Swapping residues in a nanobody against an archaeal Trm112p-like protein

The target is a Trm112p-like protein from Archaea: MMFRLMDLLACPICKSFPLKLLIFKKGESRKVGKPPKCEEYCGYDGKSVSELDRLHCDICAKVEIIDGMLICPSCGRWYPIEEEIPRMMPDEFREKDEELKFLKKHASAIPSEILMNGKPFHL

The starting binder is a nanobody of 126 residues: QVQLQESGGGLVQAGGSLTLSCAVSGLTFEVWDMGWFRQAPGKEREFVAAINWDGDRTYYTDSVKGRFTISRDNAKNTVFLQMNSLKPEDTAVYYCAAKPYYYGYNYDPRVNYDYWGQGTQVTVSS

Co-folded model of the target and the binder:
Amino acid sequence: MMFRLMDLLACPICKSFPLKLLIFKKGESRKVGKPPKCEEYCGYDGKSVSELDRLHCDICAKVEIIDGMLICPSCGRWYPIEEEIPRMMPDEFREKDEELKFLKKHASAIPSEILMNGKPFHL
Amino acid sequence: QVQLQESGGGLVQAGGSLTLSCAVSGLTFEVWDMGWFRQAPGKEREFVAAINWDGDRTYYTDSVKGRFTISRDNAKNTVFLQMNSLKPEDTAVYYCAAKPYYYGYNYDPRVNYDYWGQGTQVTVSS
Repeated sequence: MMFRLMDLLACPICKSFPLKLLIFKKGESRKVGKPPKCEEYCGYDGKSVSELDRLHCDICAKVEIIDGMLICPSCGRWYPIEEEIPRMMPDEFREKDEELKFLKKHASAIPSEILMNGKPFHL
Repeated sequence: QVQLQESGGGLVQAGGSLTLSCAVSGLTFEVWDMGWFRQAPGKEREFVAAINWDGDRTYYTDSVKGRFTISRDNAKNTVFLQMNSLKPEDTAVYYCAAKPYYYGYNYDPRVNYDYWGQGTQVTVSS
């Protein structure tokens, strides 16, 4: 997942935008060329585009988010980023056993509040 | 199990130096921000310094700027506080702490720490 995708993603349940991001693992992007410009939200700097004096798109475009978590600031639901893929599914399409495996796998990188009290799944 | 273990405290004369270390286990250290706090007897715990997860941003309380330096070694899962030009008012129990870094939050280096060490005593004699 690229930071650019933060300008496009909203909570599938409450439609809140932008989402919050935790990174568990990052690497170098293998994509070439310029990504589309962010319109509303800069995921790299964590701010609205209108609030930024300078954009860091050259640096931002070099980063691949391998593993991480997206968090809705409104309802508190978390969504996994696994092997570069964000899994933005409504609760009815999420399997509890697989979601708990993700939490266990990344437990040392996940805040304790999410591990113990996270929505829709926690340990 | 998450553990933060401070070391390097002790007794030192005013004007002297100490290096504190904090060894971290049970976390993916390279994605956590680290901080140092201190608590003198009869006072509230106060923020001293913080360093972000990749080490490119540091923060200090005003009373320690220019005297203290925070650093980290992600290969050793360790955060350090180099304390120079020590004063008697630096006498306290020093705590290491860890917090997650969220993109898209208003960042305050002084708050929202999830994990804390047991503390190490620093005593500065006049």

Numbering runs sequentially along each chain and follows no antibody scheme. The site combines a largely hydrophobic strand surface, including target Lys20 to Phe24, Lys26 and Ile71, with a loop from Ser108 to Pro111. Of the nanobody's three binding loops, CDR1 meets the target loop through Thr28, Val31 and Trp32, CDR2 rests Trp53 on target Lys26, and CDR3 lays Tyr102, Tyr103 and Tyr105 across the strands.

All structures and outcomes here come from computer predictions of the interface, with nothing measured. Each mutant is compared with the reference, meaning the best design so far.

The first mutant carries Y103S, and it ranks worse. Binder Tyr103 lies against target Phe3, Leu21, Ile23 and Tyr44, while its backbone hydrogen-bonds to that of Leu21. Serine could keep the backbone bond but is too short to cover the same nonpolar surface, which is the likely cost. The mutant cannot be placed reliably on the target, so its own contacts are unknown.

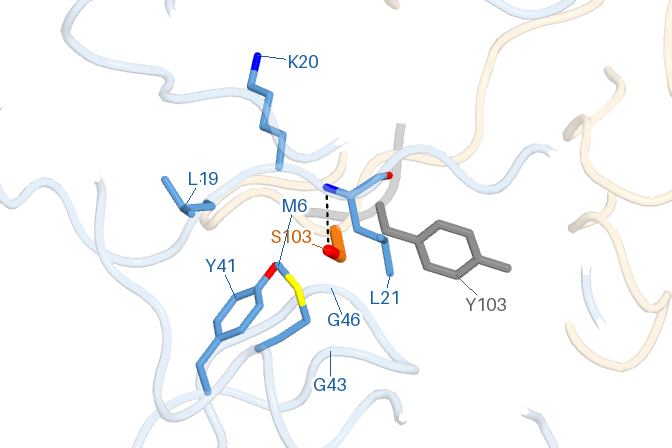
Y103S is shown with target residues including Lys20, Leu21 and Tyr41, with the old side chain gray, the new one orange and the target's residues blue. Only one of the repeated predictions is pictured each time, with dashes for its possible hydrogen bonds; only those that persist from model to model count as bonds in the text.

Pairing L27I with D114G is predicted to be very damaging. Binder Leu27 only grazes target Ser108, and binder Asp114 hydrogen-bonds to the backbone of target Ser112. Glycine removes that side chain and may loosen CDR3, while isoleucine branches close to the backbone and may disturb CDR1. No trustworthy arrangement emerges, and either swap could be responsible.

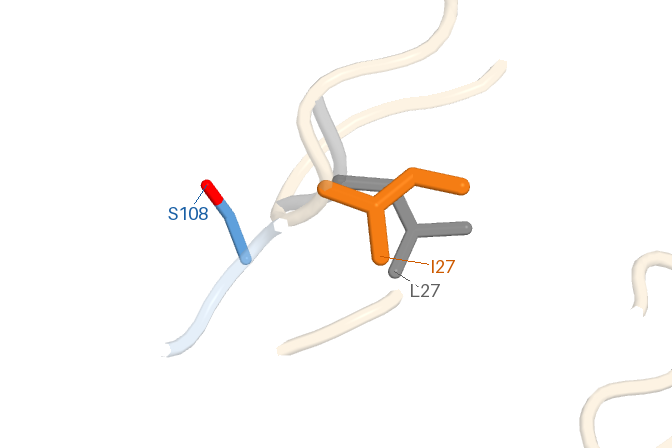
L27I is shown beside target Ser108.

With Y101G and Y115W together, the modelled interaction gets weaker. Binder Tyr101 only brushes target Leu21 and Leu22, as binder Tyr115 does target Ser112, and the mutant's placement is uncertain. Such light contacts explain little, though a flexible glycine or a bulky tryptophan might alter the shape of CDR3.

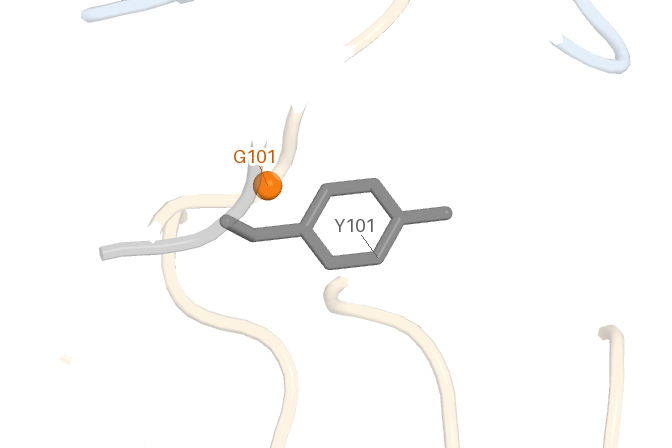
Y101G is shown with no target residue close enough to draw.

The P100Y mutant is predicted to bind far more weakly. Binder Pro100 sits against target Pro111, one compact ring on another, whereas the mutant finds no convincing fit. Proline also restricts the backbone, so tyrosine may both crowd the contact and relax the stretch leading to binder Tyr102 and Tyr103.

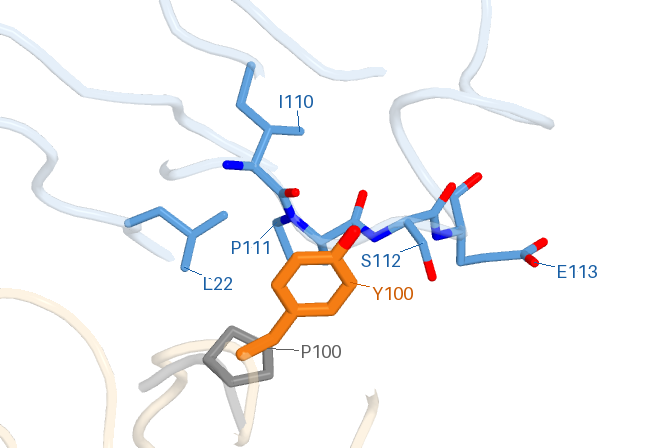
P100Y is shown with target Leu22 and Ile110 to Glu113.

Y102F is expected to hurt. Binder Tyr102 rests on target Leu22 and Ile71, nonpolar partners that ought to suit phenylalanine too. The swap removes only a hydroxyl, which suggests that this group matters, but the old contacts do not show why and the new ones are too uncertain to read.

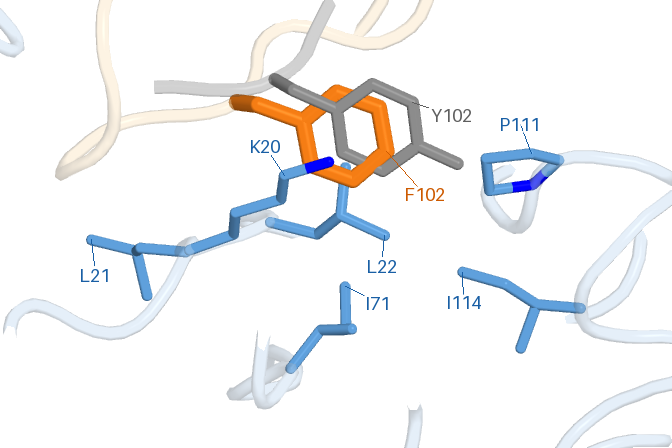
Y102F is shown among target residues including Lys20, Leu22 and Ile71.

Y101V is predicted to be tolerated, ranking about level with the starting design, which remains the reference. Valine skims target Leu21 and Leu22 just as tyrosine does. The aromatic ring therefore seems dispensable, and the earlier loss with Y101G and Y115W more likely reflects glycine itself, the tryptophan or both.

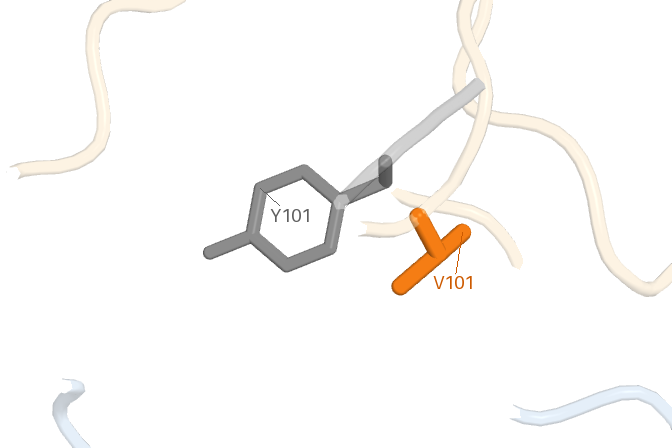
A close-up shows Y101V on the binder alone.

The V111K mutant ranks better and becomes the new reference. Neither valine nor lysine at this CDR3 position keeps a lasting contact with the target, so direct contacts do not explain the gain. An effect on the loop's shape or charge is possible.

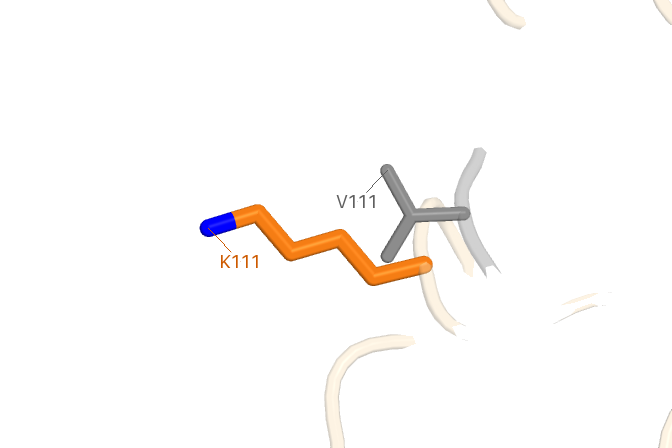
V111K is shown with no target residue in drawing range.

W53A is predicted to be advantageous and is carried forward with V111K. Binder Trp53 leans on target Lys26, and alanine gives up that contact. The neighboring binder Asp54 now forms a salt bridge with Lys26, and binder Tyr105 picks up target Pro18. A plausible reading is that the large ring stands in the way of a charge pair that suits the lysine better.

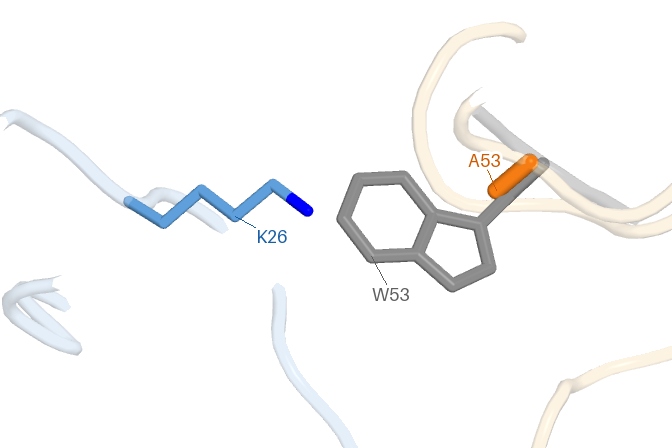
W53A is shown next to target Lys26.

On this reference, Y103R ranks far worse. It replaces the ring that covers target Phe3, Leu21, Ile23 and Tyr44 with a flexible, positively charged side chain, and the binder no longer settles into a dependable position. In this sequence background, arginine appears to be a poor substitute for the ring.

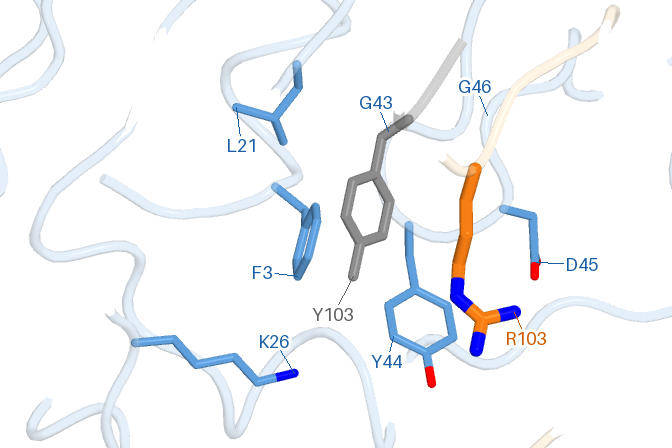
Y103R is shown with target Phe3, Leu21, Lys26 and Gly43 to Gly46.

Combining T28I with Y102F makes the modelled interaction much weaker. Binder Thr28 hydrogen-bonds to target Ser108, including backbone to backbone, and touches Ala109. Binder Tyr102 by now contacts target Lys20 as well as Leu22 and Ile71. Each swap removes a hydroxyl, and the resulting complex is too uncertain to interpret. Since Y102F ranks worse by itself in the starting design, the share owed to T28I is unclear.

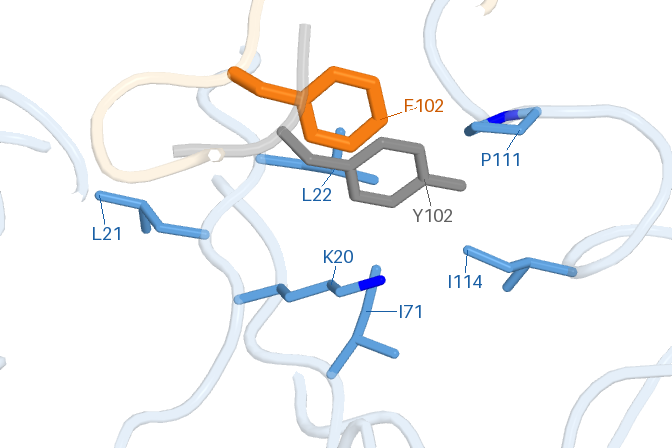
Y102F is shown with target Lys20 to Leu22, Ile71, Pro111 and Ile114.

The mutant with Y101N and Y107D is predicted to bind more tightly, and both swaps join the reference. Binder Asn101 touches target Leu21 and Leu22 as lightly as tyrosine does, and position 107 has no stable target contact before or after. Meanwhile, binder Tyr105 shifts from target Pro18 back to Lys20. The smaller polar residues may let CDR3 settle more favorably, though neither can be credited separately.

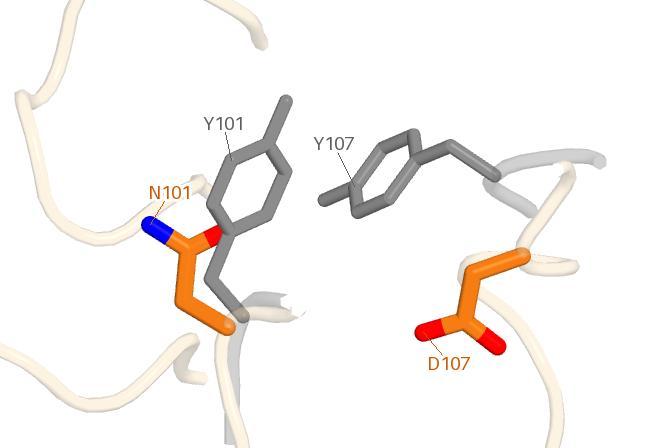
Y101N and Y107D are shown on the binder alone.

Y103Q leaves the modelled interaction about the same and is not kept. Glutamine preserves the contacts with target Phe3, Leu21 and Ile23 and the backbone bond to Leu21, and adds a hydrogen bond to the backbone of Tyr44. Elsewhere, binder Val31 loses a contact with target Ile23. Glutamine seems long enough to stand in for the ring, although the comparison with serine is clouded by the changed background.

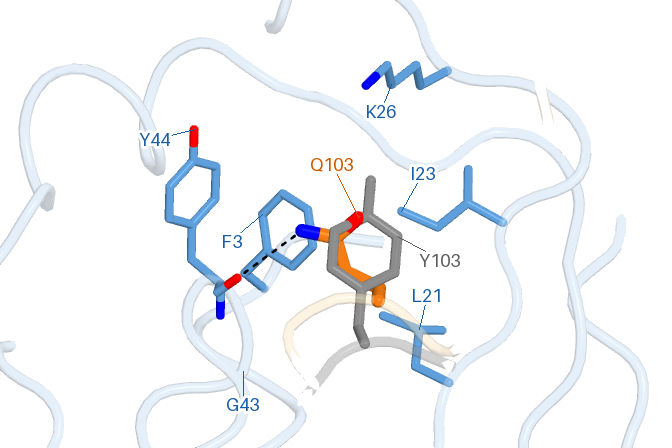
Y103Q is shown among target residues including Phe3, Leu21, Ile23 and Tyr44.

Together, T28N and D114P are predicted to be damaging. Binder Asn28 keeps the backbone bond to target Ser108 and lies against Ser108 and Ala109, but lacks threonine's additional hydrogen bond. Binder Asp114, now only grazing target Pro111 and Ser112, gives way to a proline with no lasting contact. The lost bond, proline's constraint on the backbone or both could account for the drop.

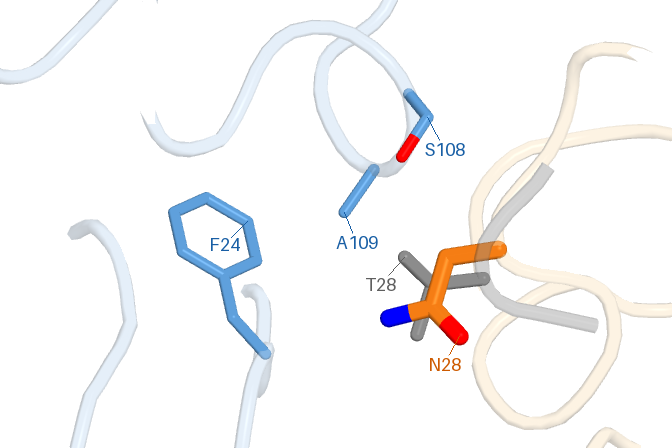
T28N is shown with target Phe24, Ser108 and Ala109.

Y103R, made again on the current reference, is predicted to be tolerated, with no real gain, so tyrosine stays. Arginine keeps target Phe3 and Leu21, including the backbone bond, loses Ile23 and hydrogen-bonds to the backbone of Tyr44. Binder Asp114 also regains its bond to target Ser112. Only Y101N and Y107D separate this mutant from the earlier arginine one, so that pair seems to change what position 103 accepts, perhaps through loop shape or the added negative charge.

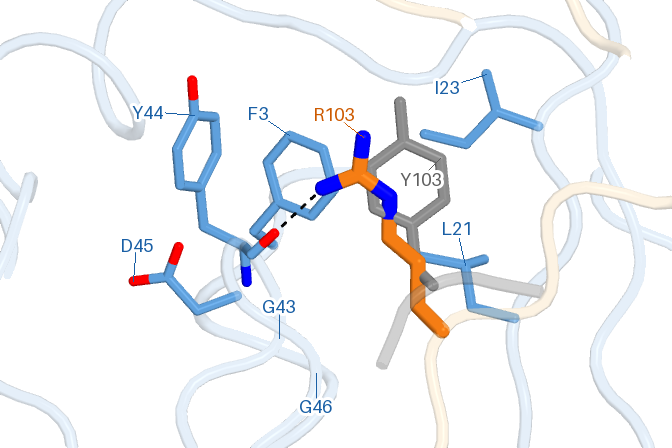
Y103R is shown with target Phe3, Leu21, Ile23 and Gly43 to Gly46.

Y105W ranks about the same, leaving the reference unchanged. Binder Tyr105 rests on target Lys20, while tryptophan finds no steady partner, and binder Val31 slips off target Ile23. Neither lost contact appears to contribute much.

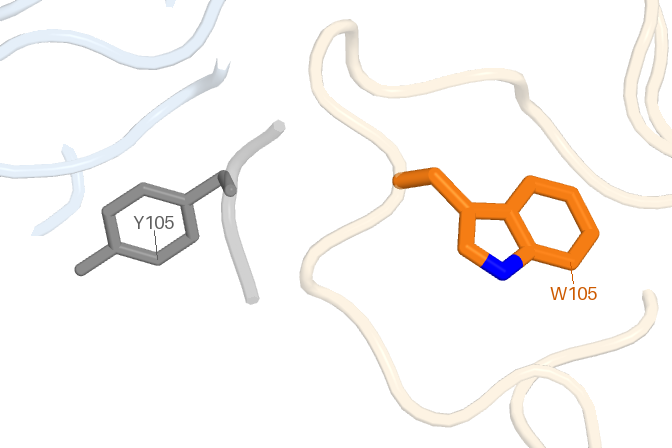
Y105W is shown with no target residue near enough to include.

L27R is expected to hurt badly. Binder Leu27 merely brushes target Ser108 and arginine makes no lasting contact, but the effects spread along CDR1. Binder Thr28 loses its backbone bond to target Ser108, and binder Val31 and Trp32 part from target Ile23 and Ile110, respectively. Leucine probably supports the loop from within, a role that a charged side chain would fill poorly.

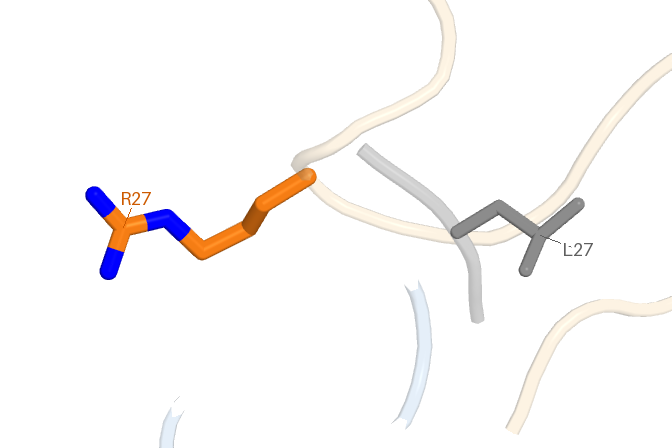
A close-up shows L27R on the binder alone.

The best design overall carries W53A, Y101N, Y107D and V111K. It ranks far better than the start, and its interface is predicted with confidence. Its sequence is: QVQLQESGGGLVQAGGSLTLSCAVSGLTFEVWDMGWFRQAPGKEREFVAAINADGDRTYYTDSVKGRFTISRDNAKNTVFLQMNSLKPEDTAVYYCAAKPNYYGYNDDPRKNYDYWGQGTQVTVSS

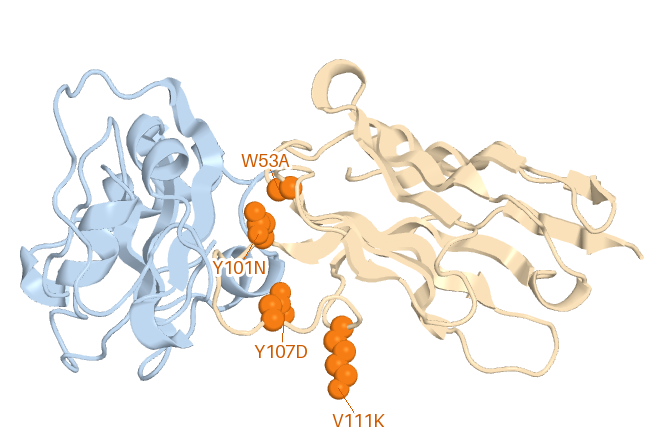
The whole final complex has the target in pale blue and the binder in pale orange, with orange spheres for side chains that differ from the start.

Against this target, the predictions favor a binder that holds both the loop and the strands. On the loop, binder Thr28 and Trp32 hydrogen-bond to target Ser108, binder Val31 and Trp32 supply nonpolar packing around Ala109, and binder Pro100 meets Pro111. On the strands, tyrosine is favored over phenylalanine at binder position 102. Position 103 calls for a side chain long enough to reach target Phe3 and Leu21. Tyrosine serves throughout, while glutamine and arginine are seen to match it only with Asn101 and Asp107 present.

Around that core, the predictions favor complementary charges. A small residue at binder position 53 seems to let Asp54 pair with target Lys26, and the final design also pairs binder Arg57 with target Asp45. Polar or charged residues do well at binder positions 101 and 107, taken together, and at 111, despite little direct contact. The changes to avoid are arginine at 27, tyrosine at 100, phenylalanine at 102 and serine at 103. Keeping Thr28 and Asp114 is also prudent, though the evidence for both comes only from paired swaps.